Interviewer: The target is a thioesterase superfamily protein from Leptospira: MPKPVRYSYSYLQKVAWGDMDAFGHVNHVVYAKYFENARANYFTDLKLWDTSDTSSQTGPVITHIQVEYRKQVRYPDTLEITMQVDSVSSRSFKISCTMWNQEGDCVATASGEFLWLNFVTQKPTQLPEIYKSLFAQSRV

The starting minibinder is: SLEARVRKILMRLATENPDVEAVVIFRDEEGELVVKVLSNSEEMKELYQREVGPDVKVILEPV

The two are predicted to dock like this:
């Protein structure tokens, strides 16, 4: 998979020594955390999520996550995580990413499907229009 | 390209400097390349700006 020449958002994730398991490589569960870090930061930068407002009654909940592991990663390293919005519907969206090492190799890909949930009613609700507009602008 | 060189520099700096939590690269509304450094260290802003050159905007975001 060739590394994109242009993309709108990149998150540089440091690999921590503690991310490695006893076999000396980043544990597979940690890759999902890297995806979440990049996604959360992406939403914060698009102003889709105010992390200082804990009173919010609706928000995204992940319903499916998929990670494809392609190359082992070791400390020290930094991964570039490139993000994209794959699809948007009335109550849901899908985001994917590709993770690149310093040599430019793809070490993993990840994707997540999200549902917009009302936390009080515990039921799916409409994705706010501002999010639909921003996601449409972010799609290639 | 400028962007490719900047990314290589940033990945190296992030690996080498423990005072940086994360680095974000994006283009602003005018199409200019922006580097956001997540760190409480003002010295990191100066370091990153020096390394990427004057044509790239570097901003510091405290963590």
């Amino acid at each position: 998979m060739p590394k994109p020449v242009r993309y709108s958002y990149s998150y540089l994730q440091k690999v921590a020594w503690g991310d490695m398991d006893a076999f000396g490589h980043v544990n597979h569960v940690v890759y999902a955390k890297y995806f979440e870090n990049a996604r959360a930061n992406y939403f914060t930068d698009l102003k889709l999520w105010d992390t200082s407002d804990t009173s919010s009654q609706t928000g995204p909940v992940i319903t499916h996550i998929q990670v494809e592991y392609r190359k082992q990663v070791r400390y020290p390293d930094t991964l570039e995580i490139t993000m994209q919005v794959d699809s948007v519907s009335s109550r849901s969206f899908k985001i994917s990413c590709t993770m690149w090492n310093q040599e430019g190799d793809c070490v993993a890909t990840a994707s997540g499907e999200f549902l917009w949930l009302n936390f009080v009613t515990q039921k799916p609700t409409q994705l706010p229009e501002i999010y639909k507009s921003l996601f449409a602008q972010s799609r290639v | 390209s400028l962007e490719a060189r900047v990314r290589k520099i940033l990945m190296r700096l992030a690996t080498e400097n423990p005072d940086v939590e994360a680095v974000v690269i994006f283009r602003d509304e005018e199409g200019e390349l922006v580097v956001k450094v997540l760190s409480n260290s003002e010295e990191m802003k100066e370091l990153y700006q020096r390394e990427v050159g004057p044509d790239v905007k570097v901003i510091l975001e405290p963590v």

Designer: All structures and effects on binding here are computed rather than measured.

Interviewer: What comes of changing the binder's methionine 11 to leucine, alanine 22 to tyrosine, valine 24 to leucine and lysine 36 to asparagine?

Designer: The modelled interface deteriorates. Neither this design nor the parent sequence, our best so far, is placed reliably on the target, so contacts cannot explain why.

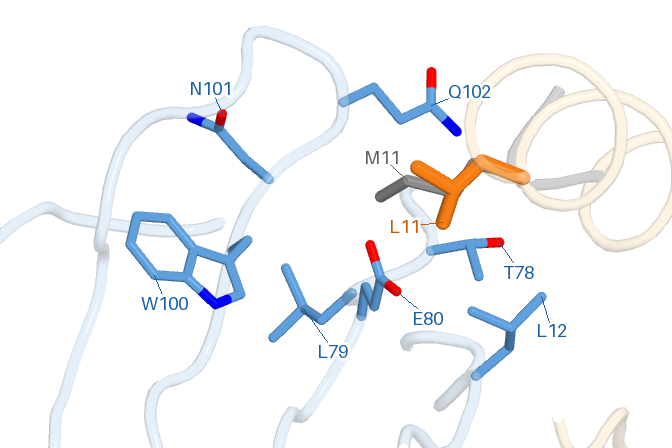
Methionine 11 to leucine, old side chain gray and new orange, with target Leu12, Thr78 and Glu80 in blue. Throughout, dashed lines are the polar contacts of just the one model drawn; the text counts only contacts that most of the models share.

Interviewer: And leucine 10 to valine with arginine 12 to alanine?

Designer: It deteriorates too. Both shorten side chains on the first helix, and placement stays uncertain.

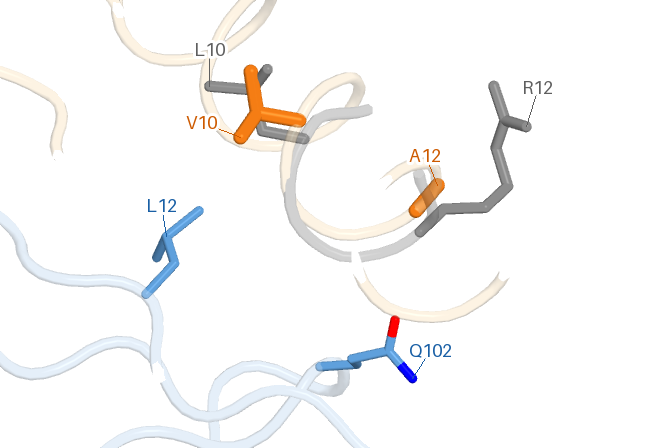
Leucine 10 to valine and arginine 12 to alanine, with target Leu12 and Gln102.

Interviewer: Arginine 7 to tyrosine, glutamate 21 to aspartate, arginine 27 to phenylalanine and leucine 38 to valine?

Designer: Against the parent sequence, the modelled interface deteriorates. Aromatic rings replace two positive charges, but no single change can be blamed.

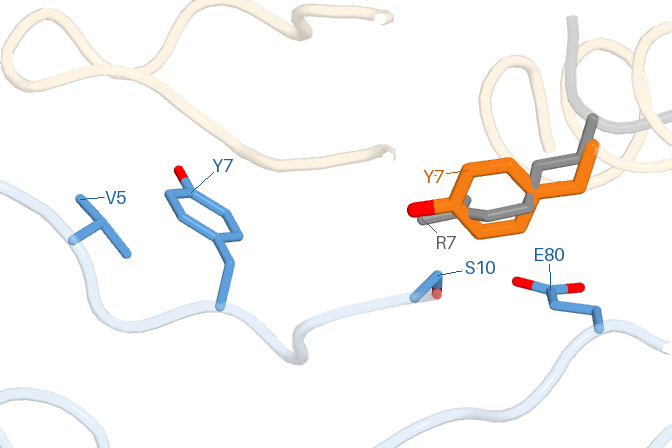
Arginine 7 to tyrosine, with target Ser10 and Glu80.

Interviewer: Glutamate 3 to asparagine, threonine 15 to methionine, valine 24 to aspartate and arginine 27 to glutamine?

Designer: The modelled interface deteriorates. Aspartate generally suits strands poorly, a possible cost in the binder's first strand.

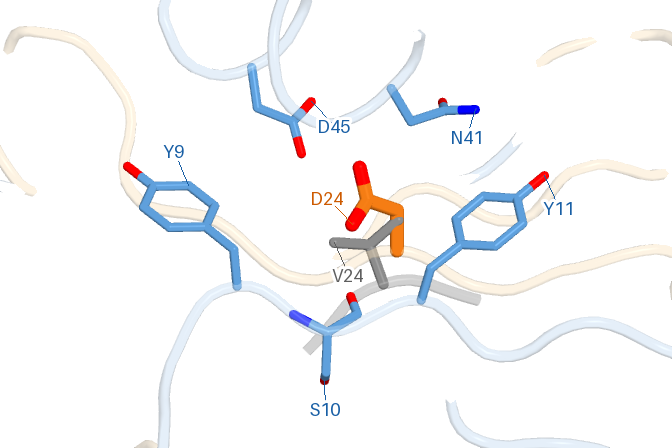
Valine 24 to aspartate, with target Tyr9 and Tyr11.

Interviewer: Methionine 11 to leucine, alanine 14 to threonine, valine 20 to aspartate and valine 24 to tyrosine?

Designer: A deterioration is predicted. The first strand trades two valines for charge and bulk.

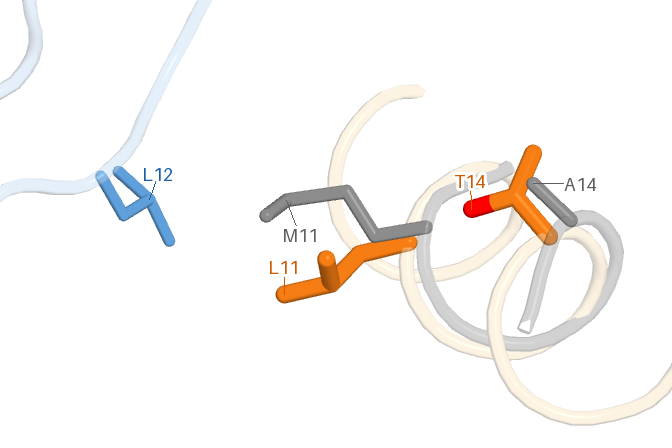
Methionine 11 to leucine and alanine 14 to threonine, overlaid, with target Leu12.

Interviewer: What about valine 24 to tyrosine with arginine 27 to isoleucine?

Designer: The modelled interface deteriorates, although both new residues usually suit strands. No dependable contacts offer a reason.

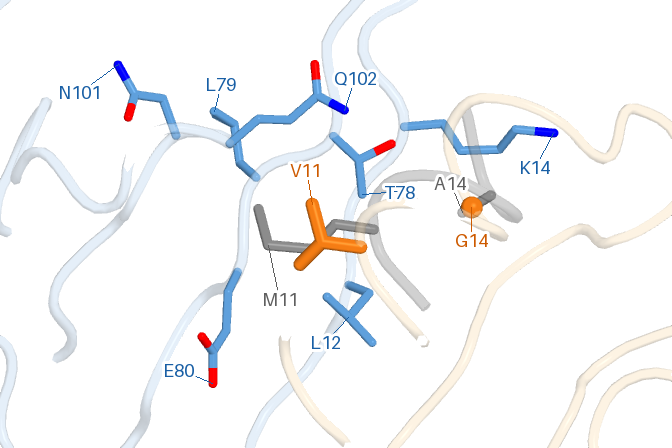
Methionine 11 to valine and alanine 14 to glycine, with target Leu12 and Lys14.

Interviewer: Stepping back to the design just before that pair, what about methionine 11 to valine, alanine 14 to glycine, asparagine 17 to methionine and isoleucine 25 to methionine?

Designer: It deteriorates, as the pair at positions 24 and 27 does. Valine and glycine may destabilize the first helix.

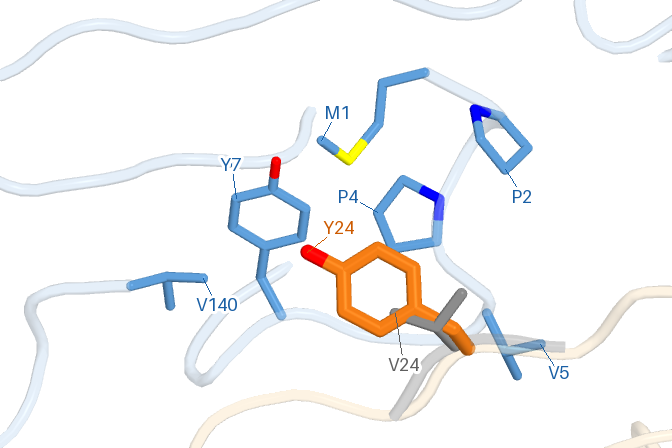
Valine 24 to tyrosine, overlaid, with target Pro4 and Tyr7.

Interviewer: Methionine 11 to tryptophan, arginine 12 to asparagine, alanine 14 to lysine and threonine 15 to tyrosine?

Designer: Here the modelled interface deteriorates. The first helix gains two large rings without finding a definite position on the target.

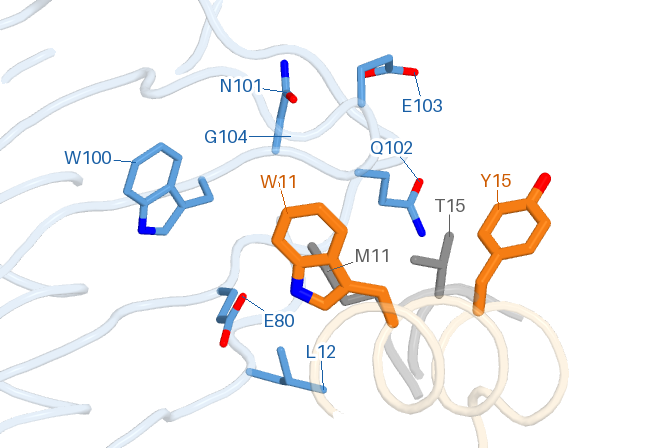
Methionine 11 to tryptophan and threonine 15 to tyrosine, with target Glu80 and Gln102.

Interviewer: Methionine 11 to serine with alanine 14 to aspartate?

Designer: That pair makes the modelled interface deteriorate. The helix becomes more polar, with no clear partners for the new groups.

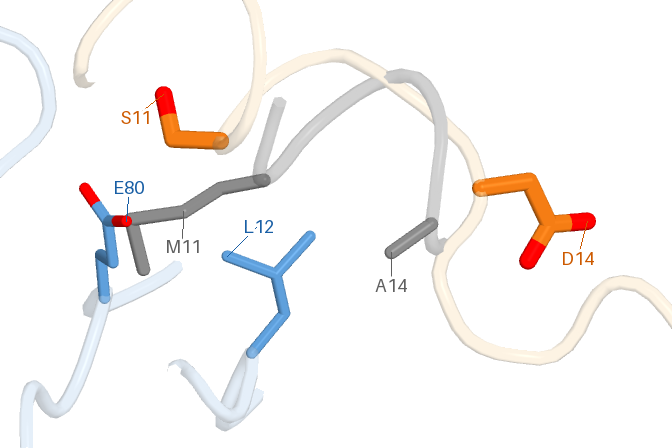
Methionine 11 to serine and alanine 14 to aspartate, overlaid, with target Leu12 and Glu80.

Interviewer: Leucine 10 to phenylalanine with lysine 36 to histidine?

Designer: The modelled interface deteriorates. The helix gains bulk, and the second strand loses a dependable positive charge.

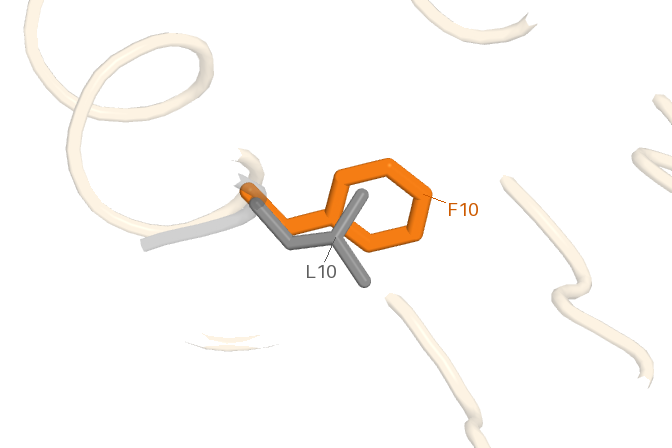
Leucine 10 to phenylalanine, overlaid, with no target residue near enough to draw.

Interviewer: Methionine 11 to leucine, alanine 14 to glutamine, isoleucine 25 to valine and arginine 27 to asparagine?

Designer: Again it deteriorates. Two first-strand side chains shrink, but their effect is inseparable from the helix changes.

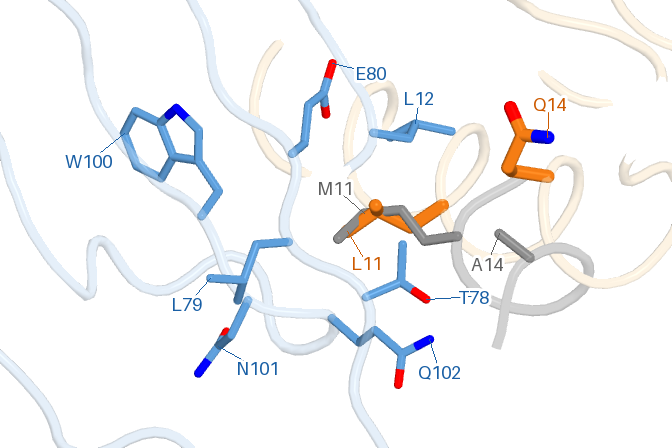
Methionine 11 to leucine and alanine 14 to glutamine, with target Leu12 and Thr78.

Interviewer: Methionine 11 to threonine, proline 18 to glutamine, valine 24 to leucine and lysine 36 to arginine?

Designer: With these, the modelled interface deteriorates. Losing proline could loosen its loop, though that is conjecture.

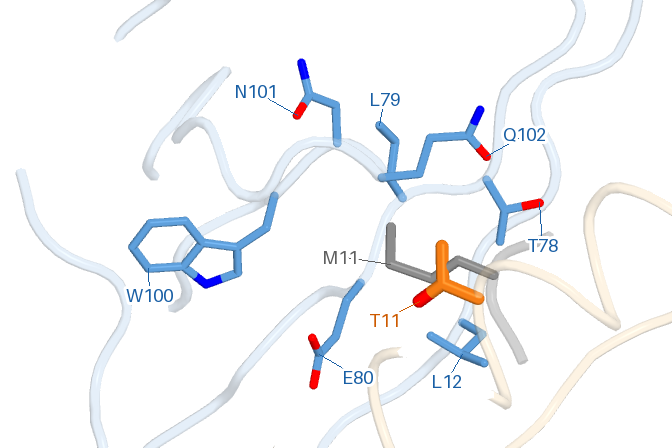
Methionine 11 to threonine, with target Leu12 and Glu80.

Interviewer: How about alanine 22 to leucine with arginine 27 to tyrosine?

Designer: The prediction is a deterioration. Extra hydrophobic surface on the first strand brings no settled placement.

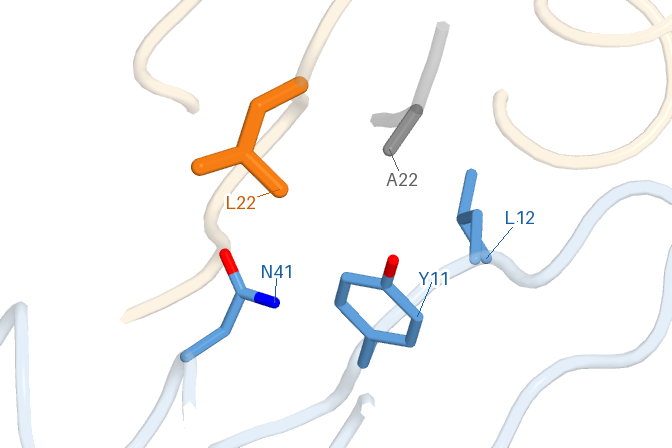
Alanine 22 to leucine, with target Tyr11 and Asn41.

Interviewer: Glutamate 3 to isoleucine with isoleucine 25 to arginine?

Designer: The modelled interface deteriorates. The helix loses a charge and the first strand gains one, their contacts uncertain.

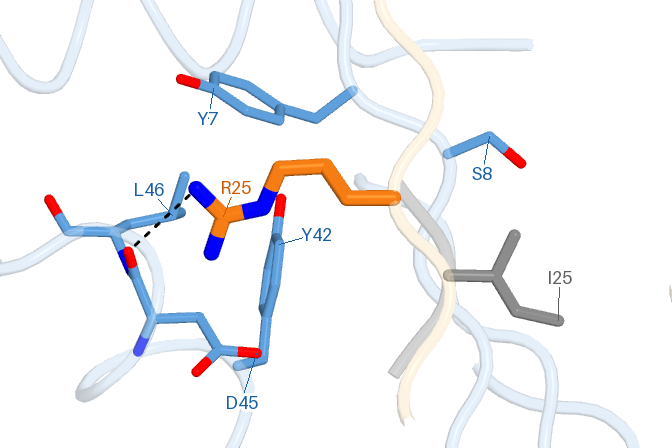
Isoleucine 25 to arginine, overlaid, with target Tyr42 and Asp45.

Interviewer: Methionine 11 to asparagine, asparagine 17 to tryptophan, valine 23 to tyrosine and valine 24 to leucine?

Designer: It deteriorates in the model. A loop and the first strand grow bulkier, while the helix receives a poor helix former.

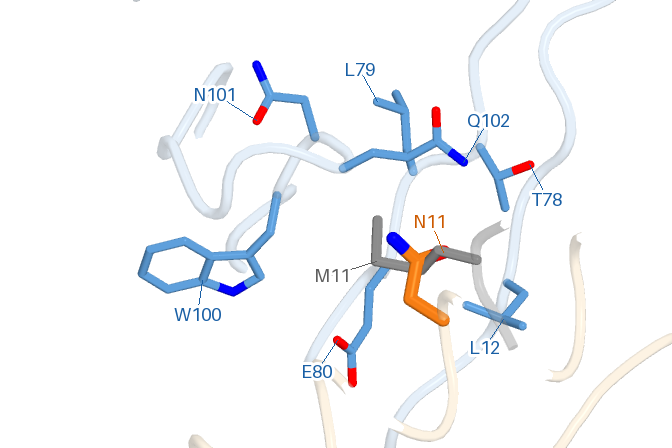
Methionine 11 to asparagine, with target Leu12 and Glu80.

Interviewer: Leucine 10 to alanine with threonine 15 to alanine?

Designer: The modelled interface deteriorates despite alanine's liking for helices. The starting design remains the parent sequence.

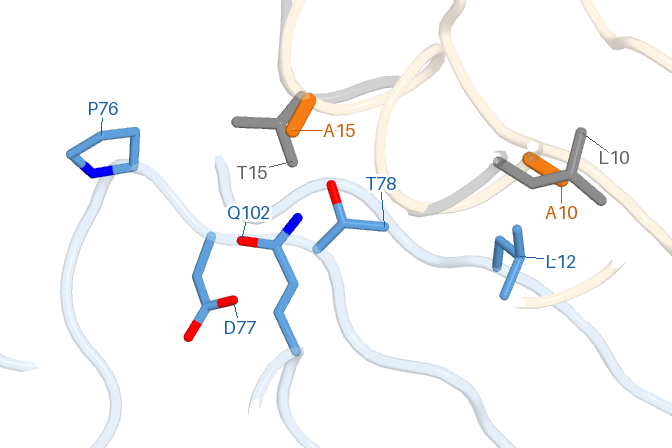
Leucine 10 to alanine and threonine 15 to alanine, with target Leu12 and Thr78.

Interviewer: Leucine 38 to isoleucine with tyrosine 48 to phenylalanine?

Designer: The modelled interface improves greatly, and this becomes the parent sequence. Where placement was uncertain, the binder's Ile38, on the second strand, now grazes target Asn41. Its Phe48, on the second helix, has no consistent target partner.

Those contacts hardly explain the gain. Isoleucine's preference for strands, or losing tyrosine's hydroxyl, might steady the binder's fold, but neither change is tested alone.

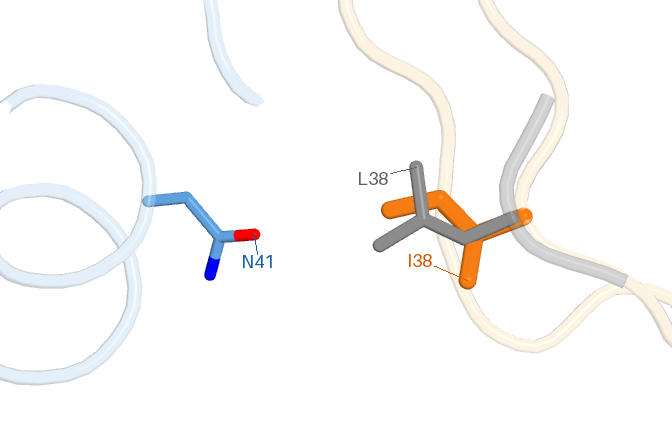
Leucine 38 to isoleucine, with target Asn41.

Interviewer: Leucine 10 to isoleucine, valine 24 to alanine, isoleucine 25 to leucine and arginine 27 to tryptophan?

Designer: The modelled interface improves, and all four join the parent sequence. Binder Ile10 rests against target Leu12, as leucine did. Ala24 keeps valine's contact with target Tyr9 but loses Tyr11. Leu25 retains the backbone hydrogen bond with target Ser10 while giving up packing against Leu12. Arginine's backbone hydrogen bonds with target Val5 and Ser8, and its packing against Ser8, give way to Trp27 lying on target Pro4, plausibly a good match because aromatic rings stack well on proline.

Elsewhere, binder Glu3 gains a hydrogen bond to target Ser8, Phe26 meets target Asp45, and Glu29 forms a salt bridge with target Lys47. Binder Met11 leaves target Leu79, Glu80 and Asn101. The credit belongs to the changes jointly.

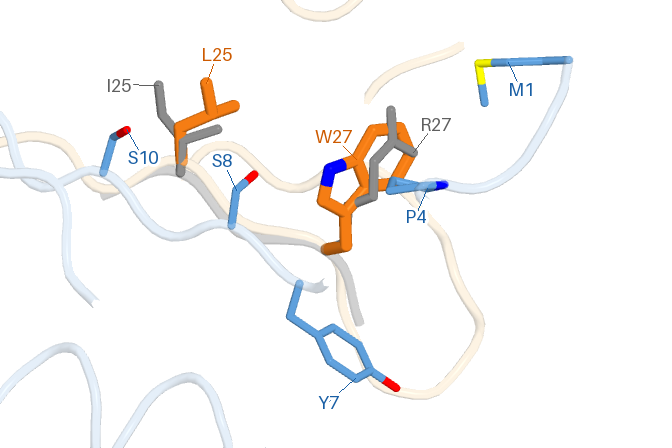
Arginine 27 to tryptophan and isoleucine 25 to leucine, overlaid, with target Pro4, Ser8 and Ser10.

Interviewer: Which design is best overall?

Designer: That one, with a confidently predicted interface far better than the start: SLEARVRKIIMRLATENPDVEAVALFWDEEGELVVKVISNSEEMKELFQREVGPDVKVILEPV

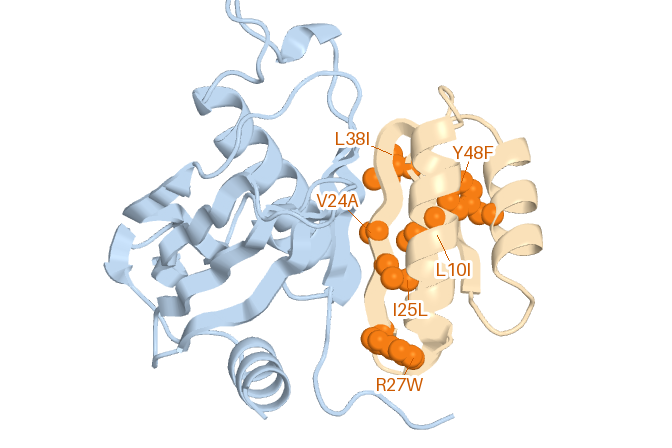
The final complex, target pale blue and binder pale orange, with changed side chains as orange spheres.

Interviewer: What does this target want from a binder?

Designer: The predictions favor strand pairing, with binder Val23 and Leu25 bonding backbone to backbone with target Leu12 and Ser10. Nonpolar binder side chains surround it: Ile10 and Val23 on target Leu12, Met11 on target Thr78, small Ala22 and Ala24 on target Tyr11 and Tyr9, and aromatic Phe26 and Trp27 on target Tyr9 and Pro4.

Opposite charges pair binder Arg7, Glu29 and Lys36 with target Glu80, Lys47 and Asp45, respectively. Binder Thr15 hydrogen-bonds to target Thr78 and Gln102, while backbone hydrogen bonds link binder positions 14, 17 and 20 to target Lys14.

The predictions also favor keeping binder Ile38 and Phe48 together, despite little direct contact. Charged residues at binder positions 24 and 25 appear only in designs that deteriorate, as do replacements of Met11, though always alongside other changes. Negative charge near target Asp45, where binder Glu61 still sits, is probably best avoided too.